Designing a minibinder against a mycobacterial MaoC/PaaZ protein

How does a small protein satisfy the backbone hydrogen bonds of an exposed strand edge while covering a greasy helical surface fringed with charges? This site on the MaoC/PaaZ C-terminal domain-containing protein of Mycobacterium sp. poses that problem to a 94-residue minibinder. Nothing here is measured: structures and binding changes alike are computed.

Target: MSAYRYVTPILDALAFARMSIATDDPNPIHVDHQAAVRAGLPSVIGSGLFVMGLLDKAARSAAGDDAGYTFDIQMRGPVLPGRALEISVVDEQDRVAVQINDSAGGVVAKGRLHY

Starting binder: MLSYNEDFRIEMKPIKITAEQFKELASSGDKEAIKKFLKPLGSSARITSNGGKEVDPKMQIKILLVFFIFRYFFDDDESDVLFSLLAKFLNPLK

Co-folded model of the target and the binder:
């Protein structure tokens, strides 16, 4: 069993808007502050696609680029601007567990990869 | 579609492309080669949400592209390069 952790740079609202544009994501909560507030959020938030990419990169870096796999993902909290994400990875023999928290301690997502 | 409080399962088959092949494809201006790569990509995985509902096919391809691009390119600090590559690969789908 192995465990390790790493931290992203501070993320900002411009990065969120750029990701939304690049992926043709029509949800205004990524780019429009008032739309995000109307949806009950404190600000624009990062794309779930960004979070899923981070989860997969972390899990696959631990497991390697081997054969097929199953990846279970739980999205749990928003990505807010002005925060870093902290990725924790636990590598077991036939599975990898990943958790992403923001720098304020909120749970953003969890992943479990089986190969 | 992709927001918090959603669960996903990705069942991925082996994809026969190397990191070098993917980087070479990504640096090309060849829209037809990119389209040929993307065409079978949707059948390489099954992505379901919230207890088994299949994710929309366009969203499935977006998820898989994000996986490949982050896996091979995100170690760089160049966010403009990352987002440009995402747009480049998604453009042939429009």
């Amino acid at each position: 069993m192995s465990a390790y952790r790493y931290v992203t740079p501070i993320l900002d609202a411009l990065a969120f808007a750029r990701m939304s544009i690049a992926t043709d994501d029509p949800n205004p909560i990524h780019v429009d502050h008032q739309a995000a507030v109307r949806a009950g959020l404190p600000s624009v938030i990062g794309s779930g696609l960004f979070v899923m990419g981070l989860l997969d990169k972390a899990a696959r870096s631990a497991a390697g680029d081997d054969a097929g796999y199953t990846f279970d993902i739980q999205m749990r909290g928003p990505v807010l601007p002005g925060r870093a994400l902290e990725i924790s990875v636990v590598d077991e023999q036939d599975r990898v567990a990943v958790q992403i928290n923001d720098s304020a301690g909120g749970v953003v997502a969890k992943g479990r990869l089986h190969y | 579609m992709l927001s918090y409080n959603e669960d996903f399962r990705i069942e991925m088959k082996p994809i026969k492309i190397t990191a070098e092949q993917f980087k070479e494809l990504a640096s090309s201006g060849d829209k037809e080669a990119i389209k040929k790569f993307l065409k079978p990509l949707g059948s390489s995985a099954r992505i379901t949400s919230n207890g088994g509902k299949e994710v929309d096919p366009k969203m499935q391809i977006k998820i898989l592209l994000v996986f490949f691009i982050f896996r091979y390119f995100f170690d760089d600090d160049e966010s403009d390069v990352l987002f440009s590559l995402l747009a480049k690969f998604l453009n042939p789908l429009k």

Each round edits the template, the best design so far, and only a predicted improvement replaces it. Edited residues always belong to the binder.

1. Is M1S+M12K predicted to bind more strongly? M1 has no steady partner, while strand residue M12 pairs backbones with target Y69 and rests against it. Yes, it appears stronger and becomes the template. S1 meets target N27 and hydrogen-bonds to H30, while K12 keeps the old contacts. The new polar bond may explain the gain, though neither edit is tested alone.

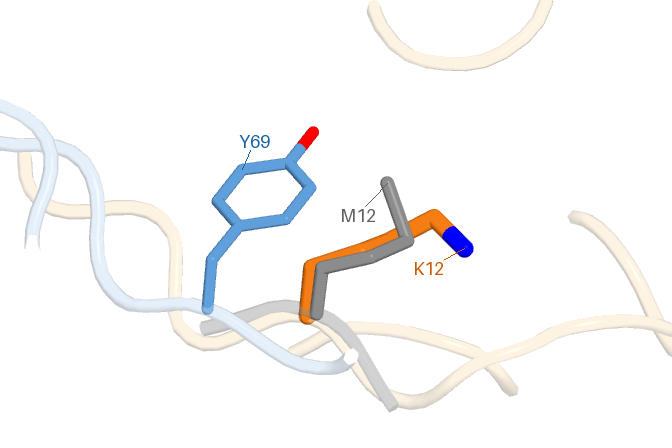
M12K beside target Y69, with the old side chain gray, the new one orange and the target blue. Each close-up shows one of several predicted models, with close polar atoms joined by dashes; some don't hold up in repeat predictions, and the text doesn't count them.

2. Does predicted binding survive R9G+I15T+L90Y intact? Strand residue R9 touches target T70 and salt-bridges D72, I15 grazes target D65 and D66, and L90 meets target T23. No, it weakens sharply. T15 gains a backbone bond to target D66 and Y90 keeps T23, but G9 loses the bridge. That loss and glycine's flexibility are plausible causes.

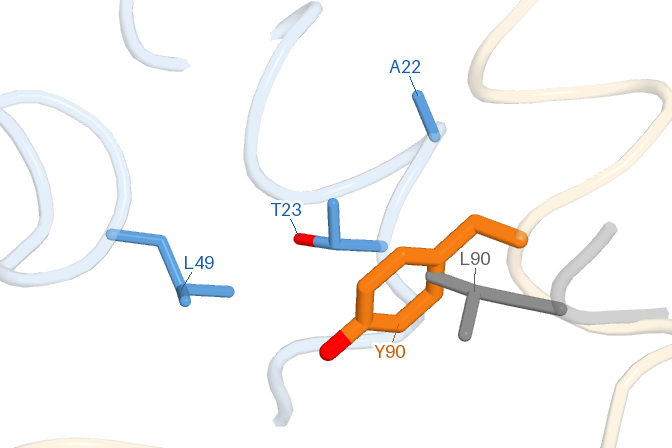
L90Y with target A22, T23 and L49.

3. How does binding shift, if at all, with L90M, where the fourth helix meets target T23? The prediction shifts upward, and M90 joins the template. It still touches T23, while binder K12, I15 and F68 gain contacts with target D65. Flexible methionine may let the binder settle more closely.

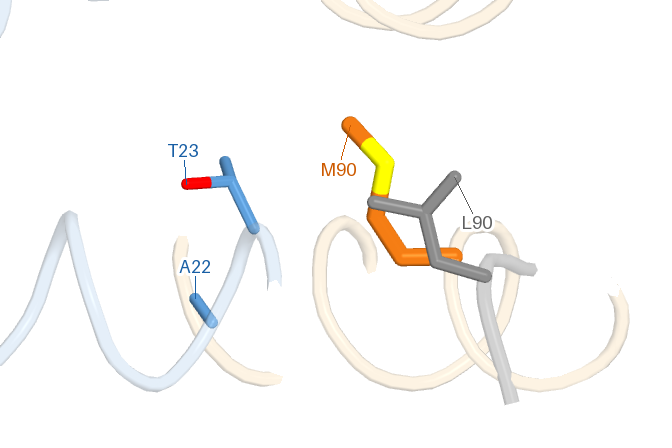
L90M with target A22 and T23.

4. Is D7E+F67V predicted to bind more strongly? D7 salt-bridges target R76, and F67, in the third helix, lies against target M52 and D56. No, it appears far weaker. E7 keeps the bridge and adds target Q74, but V67 loses M52. Short, branched valine may suit neither the gap nor the helix, though E7 could contribute.

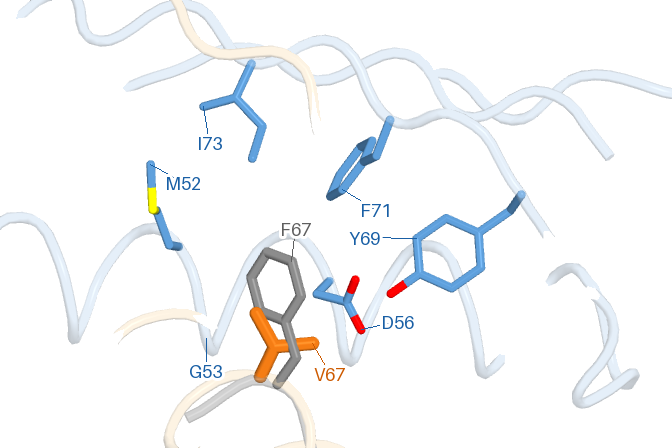
F67V with target M52, G53, D56 and I73.

5. Does predicted binding survive L86V, at a fourth-helix leucine touching target M19 and A22? No, it weakens. V86 reaches only A22, suggesting that the longer side chain is needed to cover the hydrophobic methionine.

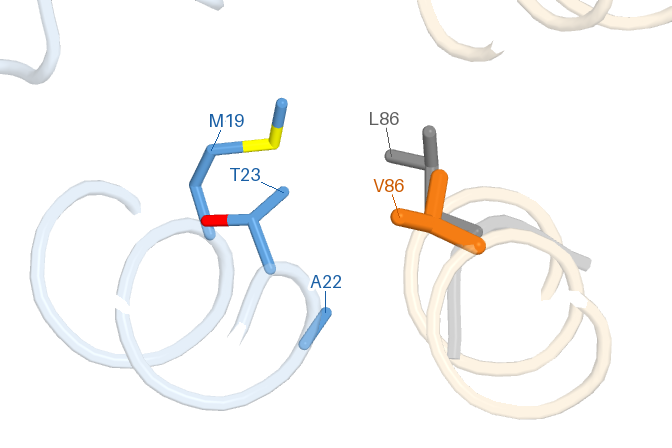
L86V with target M19, A22 and T23.

6. How does binding shift with F67Q+F68Y+D76L? F67 contacts target M52 and D56, F68 meets target D65, and loop residue D76 skims target Y6. Predicted binding rises, and all three edits enter the template. Q67 hydrogen-bonds to the M52 backbone and keeps D56, Y68 grazes target D66, and L76 rests on target P9. Either the hydrogen bond or the added hydrophobic contact could be responsible.

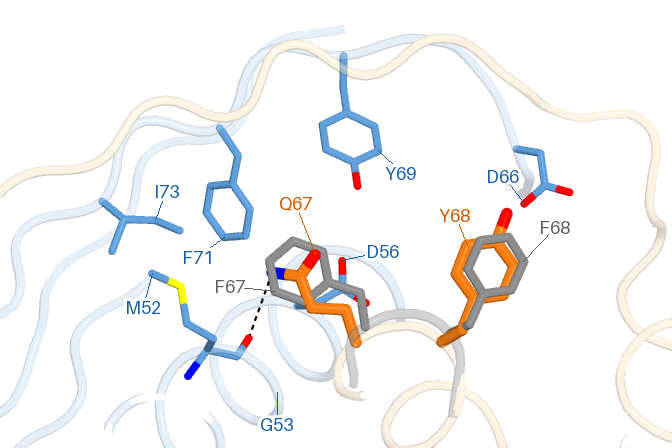
F67Q+F68Y with target M52, D56 and D66.

7. Is Q67F predicted to bind more strongly, replacing the glutamine bonded to target M52? No, it appears comparable, so Q67 stays. F67 leans on target M52 and D56, apparently trading packing evenly for the hydrogen bond. This points to Y68 or L76 for the previous gain.

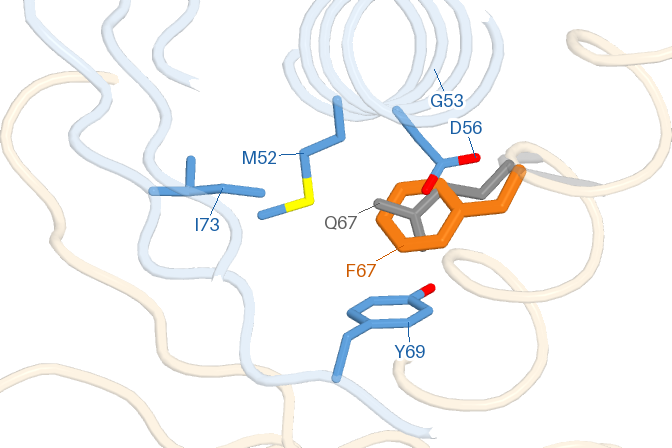
Q67F with target M52, G53 and D56.

8. Does predicted binding survive N5H, where the binder's strand pairs with the backbone of target M75? Yes, intact, though without a gain. H5 only brushes target M75 and R76. Binder E6 also bonds to M75 and may suffice to hold this end.

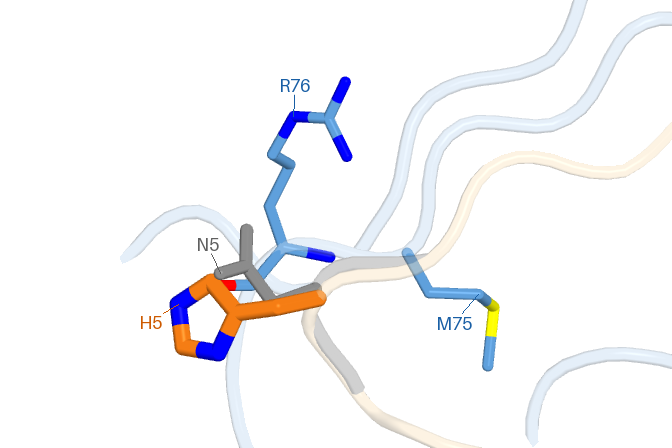
N5H with target M75 and R76.

9. Which way, if any, does Q67I+F74G move binding? Q67 contacts target M52 and D56, while loop residue F74 covers target F50, L54 and K57. The prediction moves downward. I67 keeps only D56, and G74 scarcely reaches K57. Losing the aromatic cover probably hurts, although the missing hydrogen bond may too.

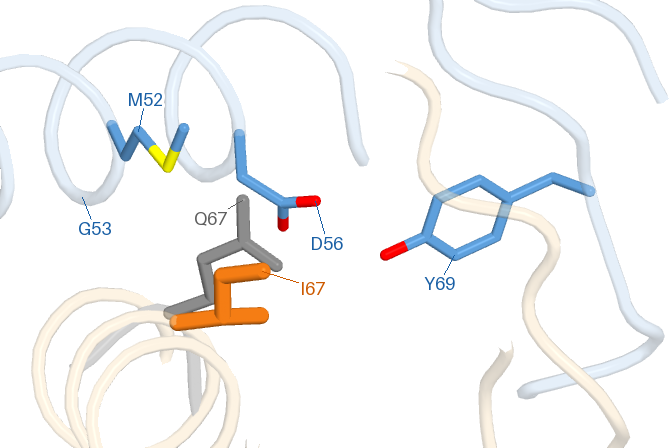
Q67I with target M52, G53 and D56.

10. Is S3D+Q67F+L76D expected to bind more strongly? S3 grazes target M75, Q67 bonds to target M52, and L76 touches target P9. No, it is predicted to be weaker. D3 bonds to the backbone of target G48 and F67 packs against M52, but D76 finds no steady partner. Since Q67F alone is neutral, suspicion falls on the lost leucine contact or the new charge at position 3.

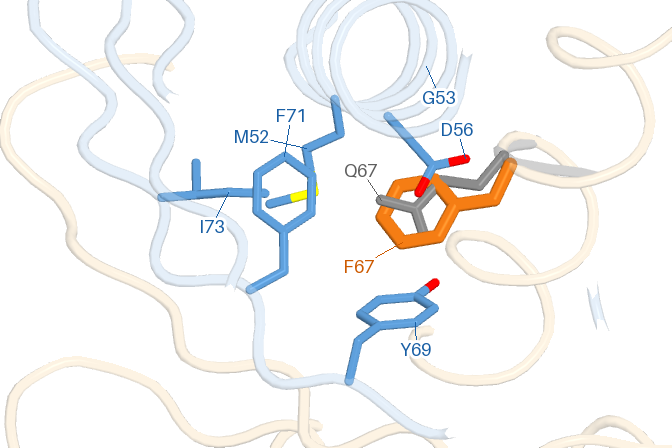
Q67F with target M52, D56, F71 and I73.

11. Does modelled binding survive K62R? This third-helix lysine bonds to the backbones of target T23 and D24 and touches L49. Yes, it is about unchanged, and K62 stays. R62 keeps T23 and L49 and salt-bridges D24, so either long, positive side chain seems to serve.

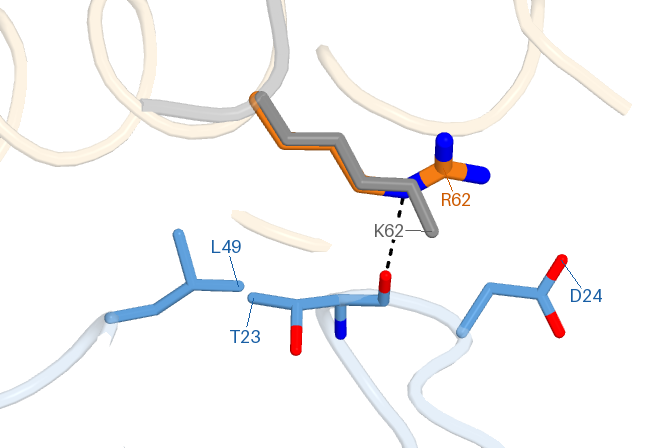
K62R with target T23, D24 and L49.

12. How does binding shift with L2I, at a loop leucine nestled against target G48, L49 and M52? No real shift is predicted. I2 keeps those partners and adds target M75, suggesting room for either hydrophobic shape.

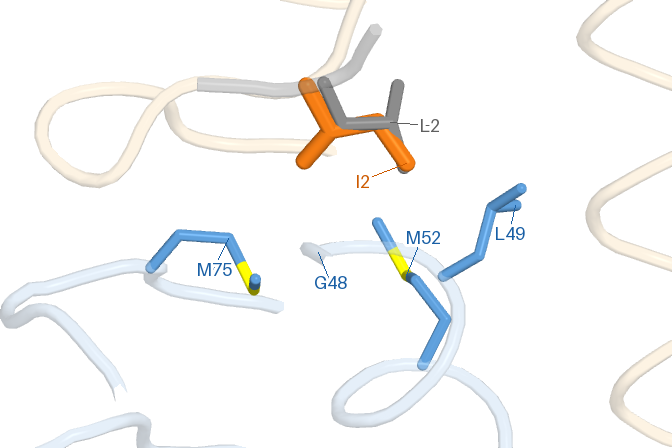
L2I with target G48, L49, M52 and M75.

13. Is F70P+F74T+M90Q predicted to bind more strongly? F70 covers target M19, F50, G53 and L54, F74 covers target F50, L54 and K57, and M90 meets target T23. No, it appears far weaker, and the binder shifts position. P70 touches only K57, T74 has no steady contact, and Q90 bonds to target D24. Removing both rings likely uncovers the hydrophobic patch, and proline may distort the third helix.

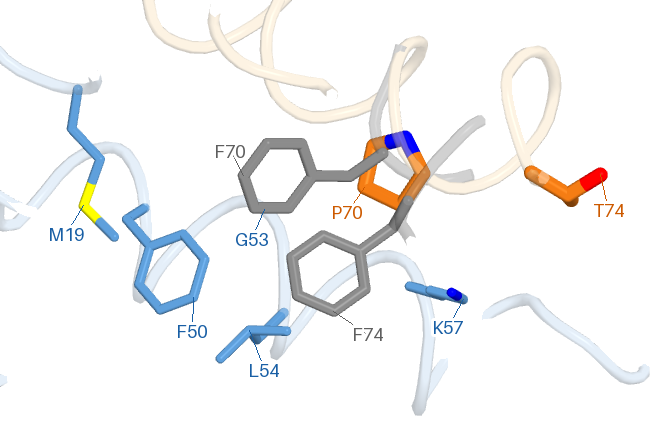
F70P+F74T with target M19, F50, L54 and K57.

14. Does predicted binding survive I17M+K62D+F74S intact? I17 skims target D66, K62 bonds to target T23 and D24, and F74 covers target F50, L54 and K57. No, it falls steeply. M17 has no steady partner, D62 retains only target L49, and S74 bonds to K57 but leaves F50 and L54. Lost packing and an acid near D24 are both likely costs.

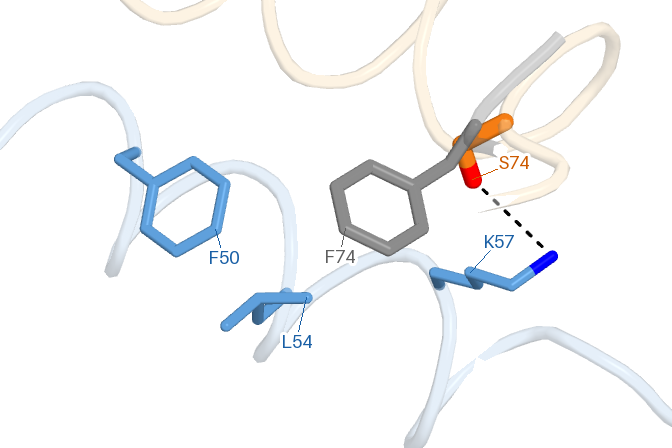
F74S with target F50, L54 and K57.

15. How does binding respond to Y4W+V66P+L76K? Y4 spans target L41, I45 and R76 through P78, V66 touches target M19 and L49, and L76 meets target P9. The prediction drops greatly. W4 keeps only target G77 and P78, P66 loses M19, and K76 still reaches P9. Proline within the third helix is a likely culprit, perhaps compounded by tryptophan's poorer fit.

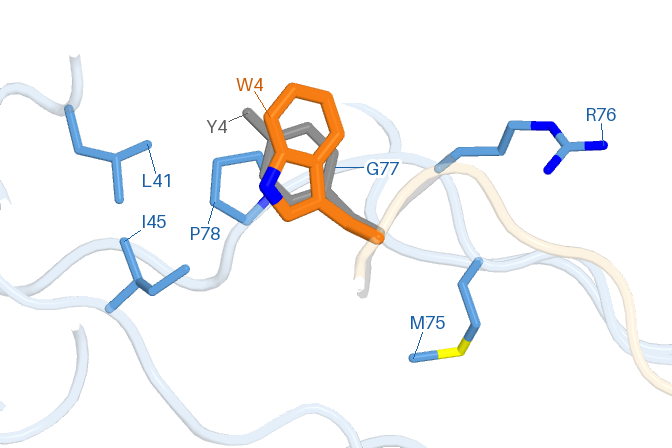
Y4W with target L41, I45, G77 and P78.

16. Is F83Y predicted to bind more strongly, where the fourth helix lays a ring against target R18, M19 and A22? No, it appears comparable. Y83 keeps the same partners, so its hydroxyl seems tolerated without adding anything.

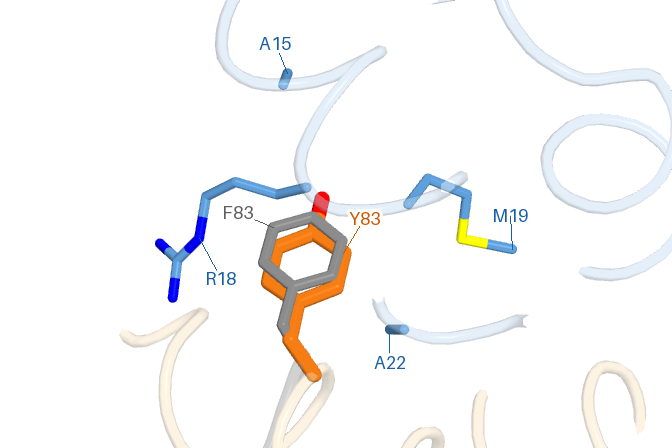
F83Y with target A15, R18, M19 and A22.

17. Does computed binding survive M59Q, at a third-helix methionine resting on target L49? Yes, essentially intact, and the template stands. Q59 hardly reaches L49, but binder L2, I63 and V66 also cover it, probably making this contact dispensable.

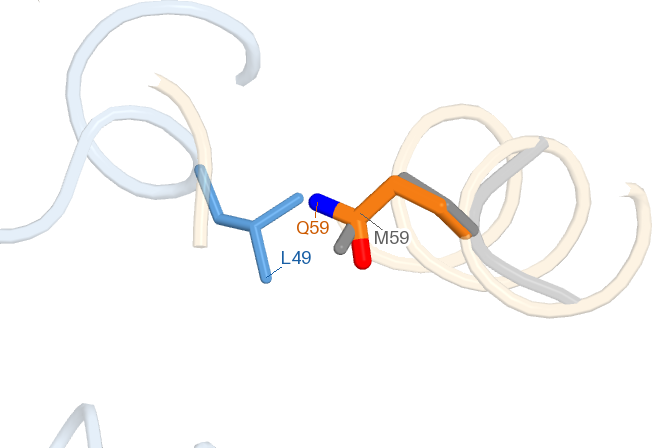
M59Q with target L49.

18. How does binding shift with K12I+L86F? K12 pairs with target Y69, and L86 touches target M19. Predicted binding shifts far downward. I12 preserves the pairing, while F86 leaves M19 for target A22 and T23. As with valine, losing M19 may matter, though removing the lysine's charge could also contribute.

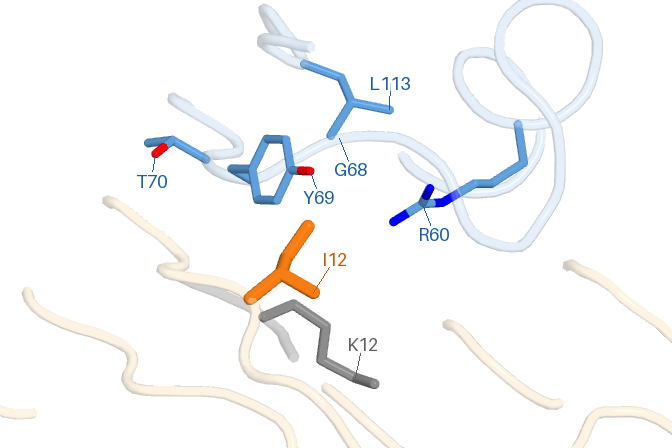
K12I with target R60, G68, Y69 and T70.

The best design is the template from round 6, carrying M1S+M12K+F67Q+F68Y+D76L+L90M. It is predicted to bind far more strongly than the start, with a confidently modelled interface.

Final binder: SLSYNEDFRIEKKPIKITAEQFKELASSGDKEAIKKFLKPLGSSARITSNGGKEVDPKMQIKILLVQYIFRYFFDLDESDVLFSLLAKFMNPLK

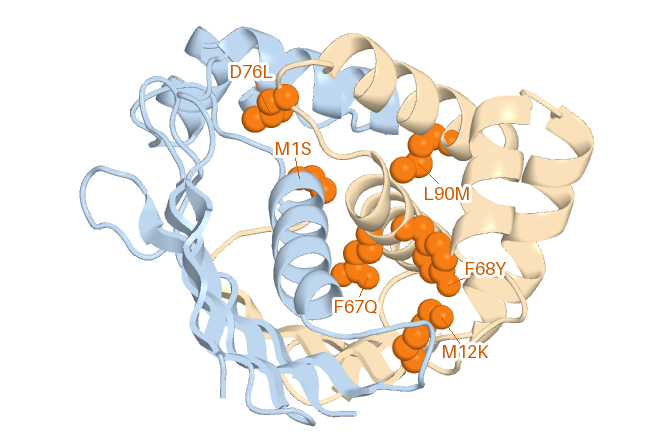
The final complex, with the target pale blue, the binder pale orange and side chains that differ from the start as orange spheres.

For this target, the predictions favor a binder strand, positions 5 to 12, paired along target Y69 to M75, with an acid at 7 facing target R76 and a base at 9 facing target D72. Beside it, they favor aromatic rings at binder 70 and 74 over target F50 and L54, aliphatic side chains at 2, 63 and 66 around target L49, and lysine or arginine at 62 near target D24. Much of this rests on contacts and combined edits, whereas single edits support leucine at 86 and methionine at 90.

Binder position 67 accepts glutamine or phenylalanine, and serine at 1, tyrosine at 4 and leucine at 76 plausibly secure the rim. The predictions argue against prolines in the third helix, glycine at 9, valine or isoleucine at 67, an acid at 62 and small residues at 74, although each of these appears only alongside other edits.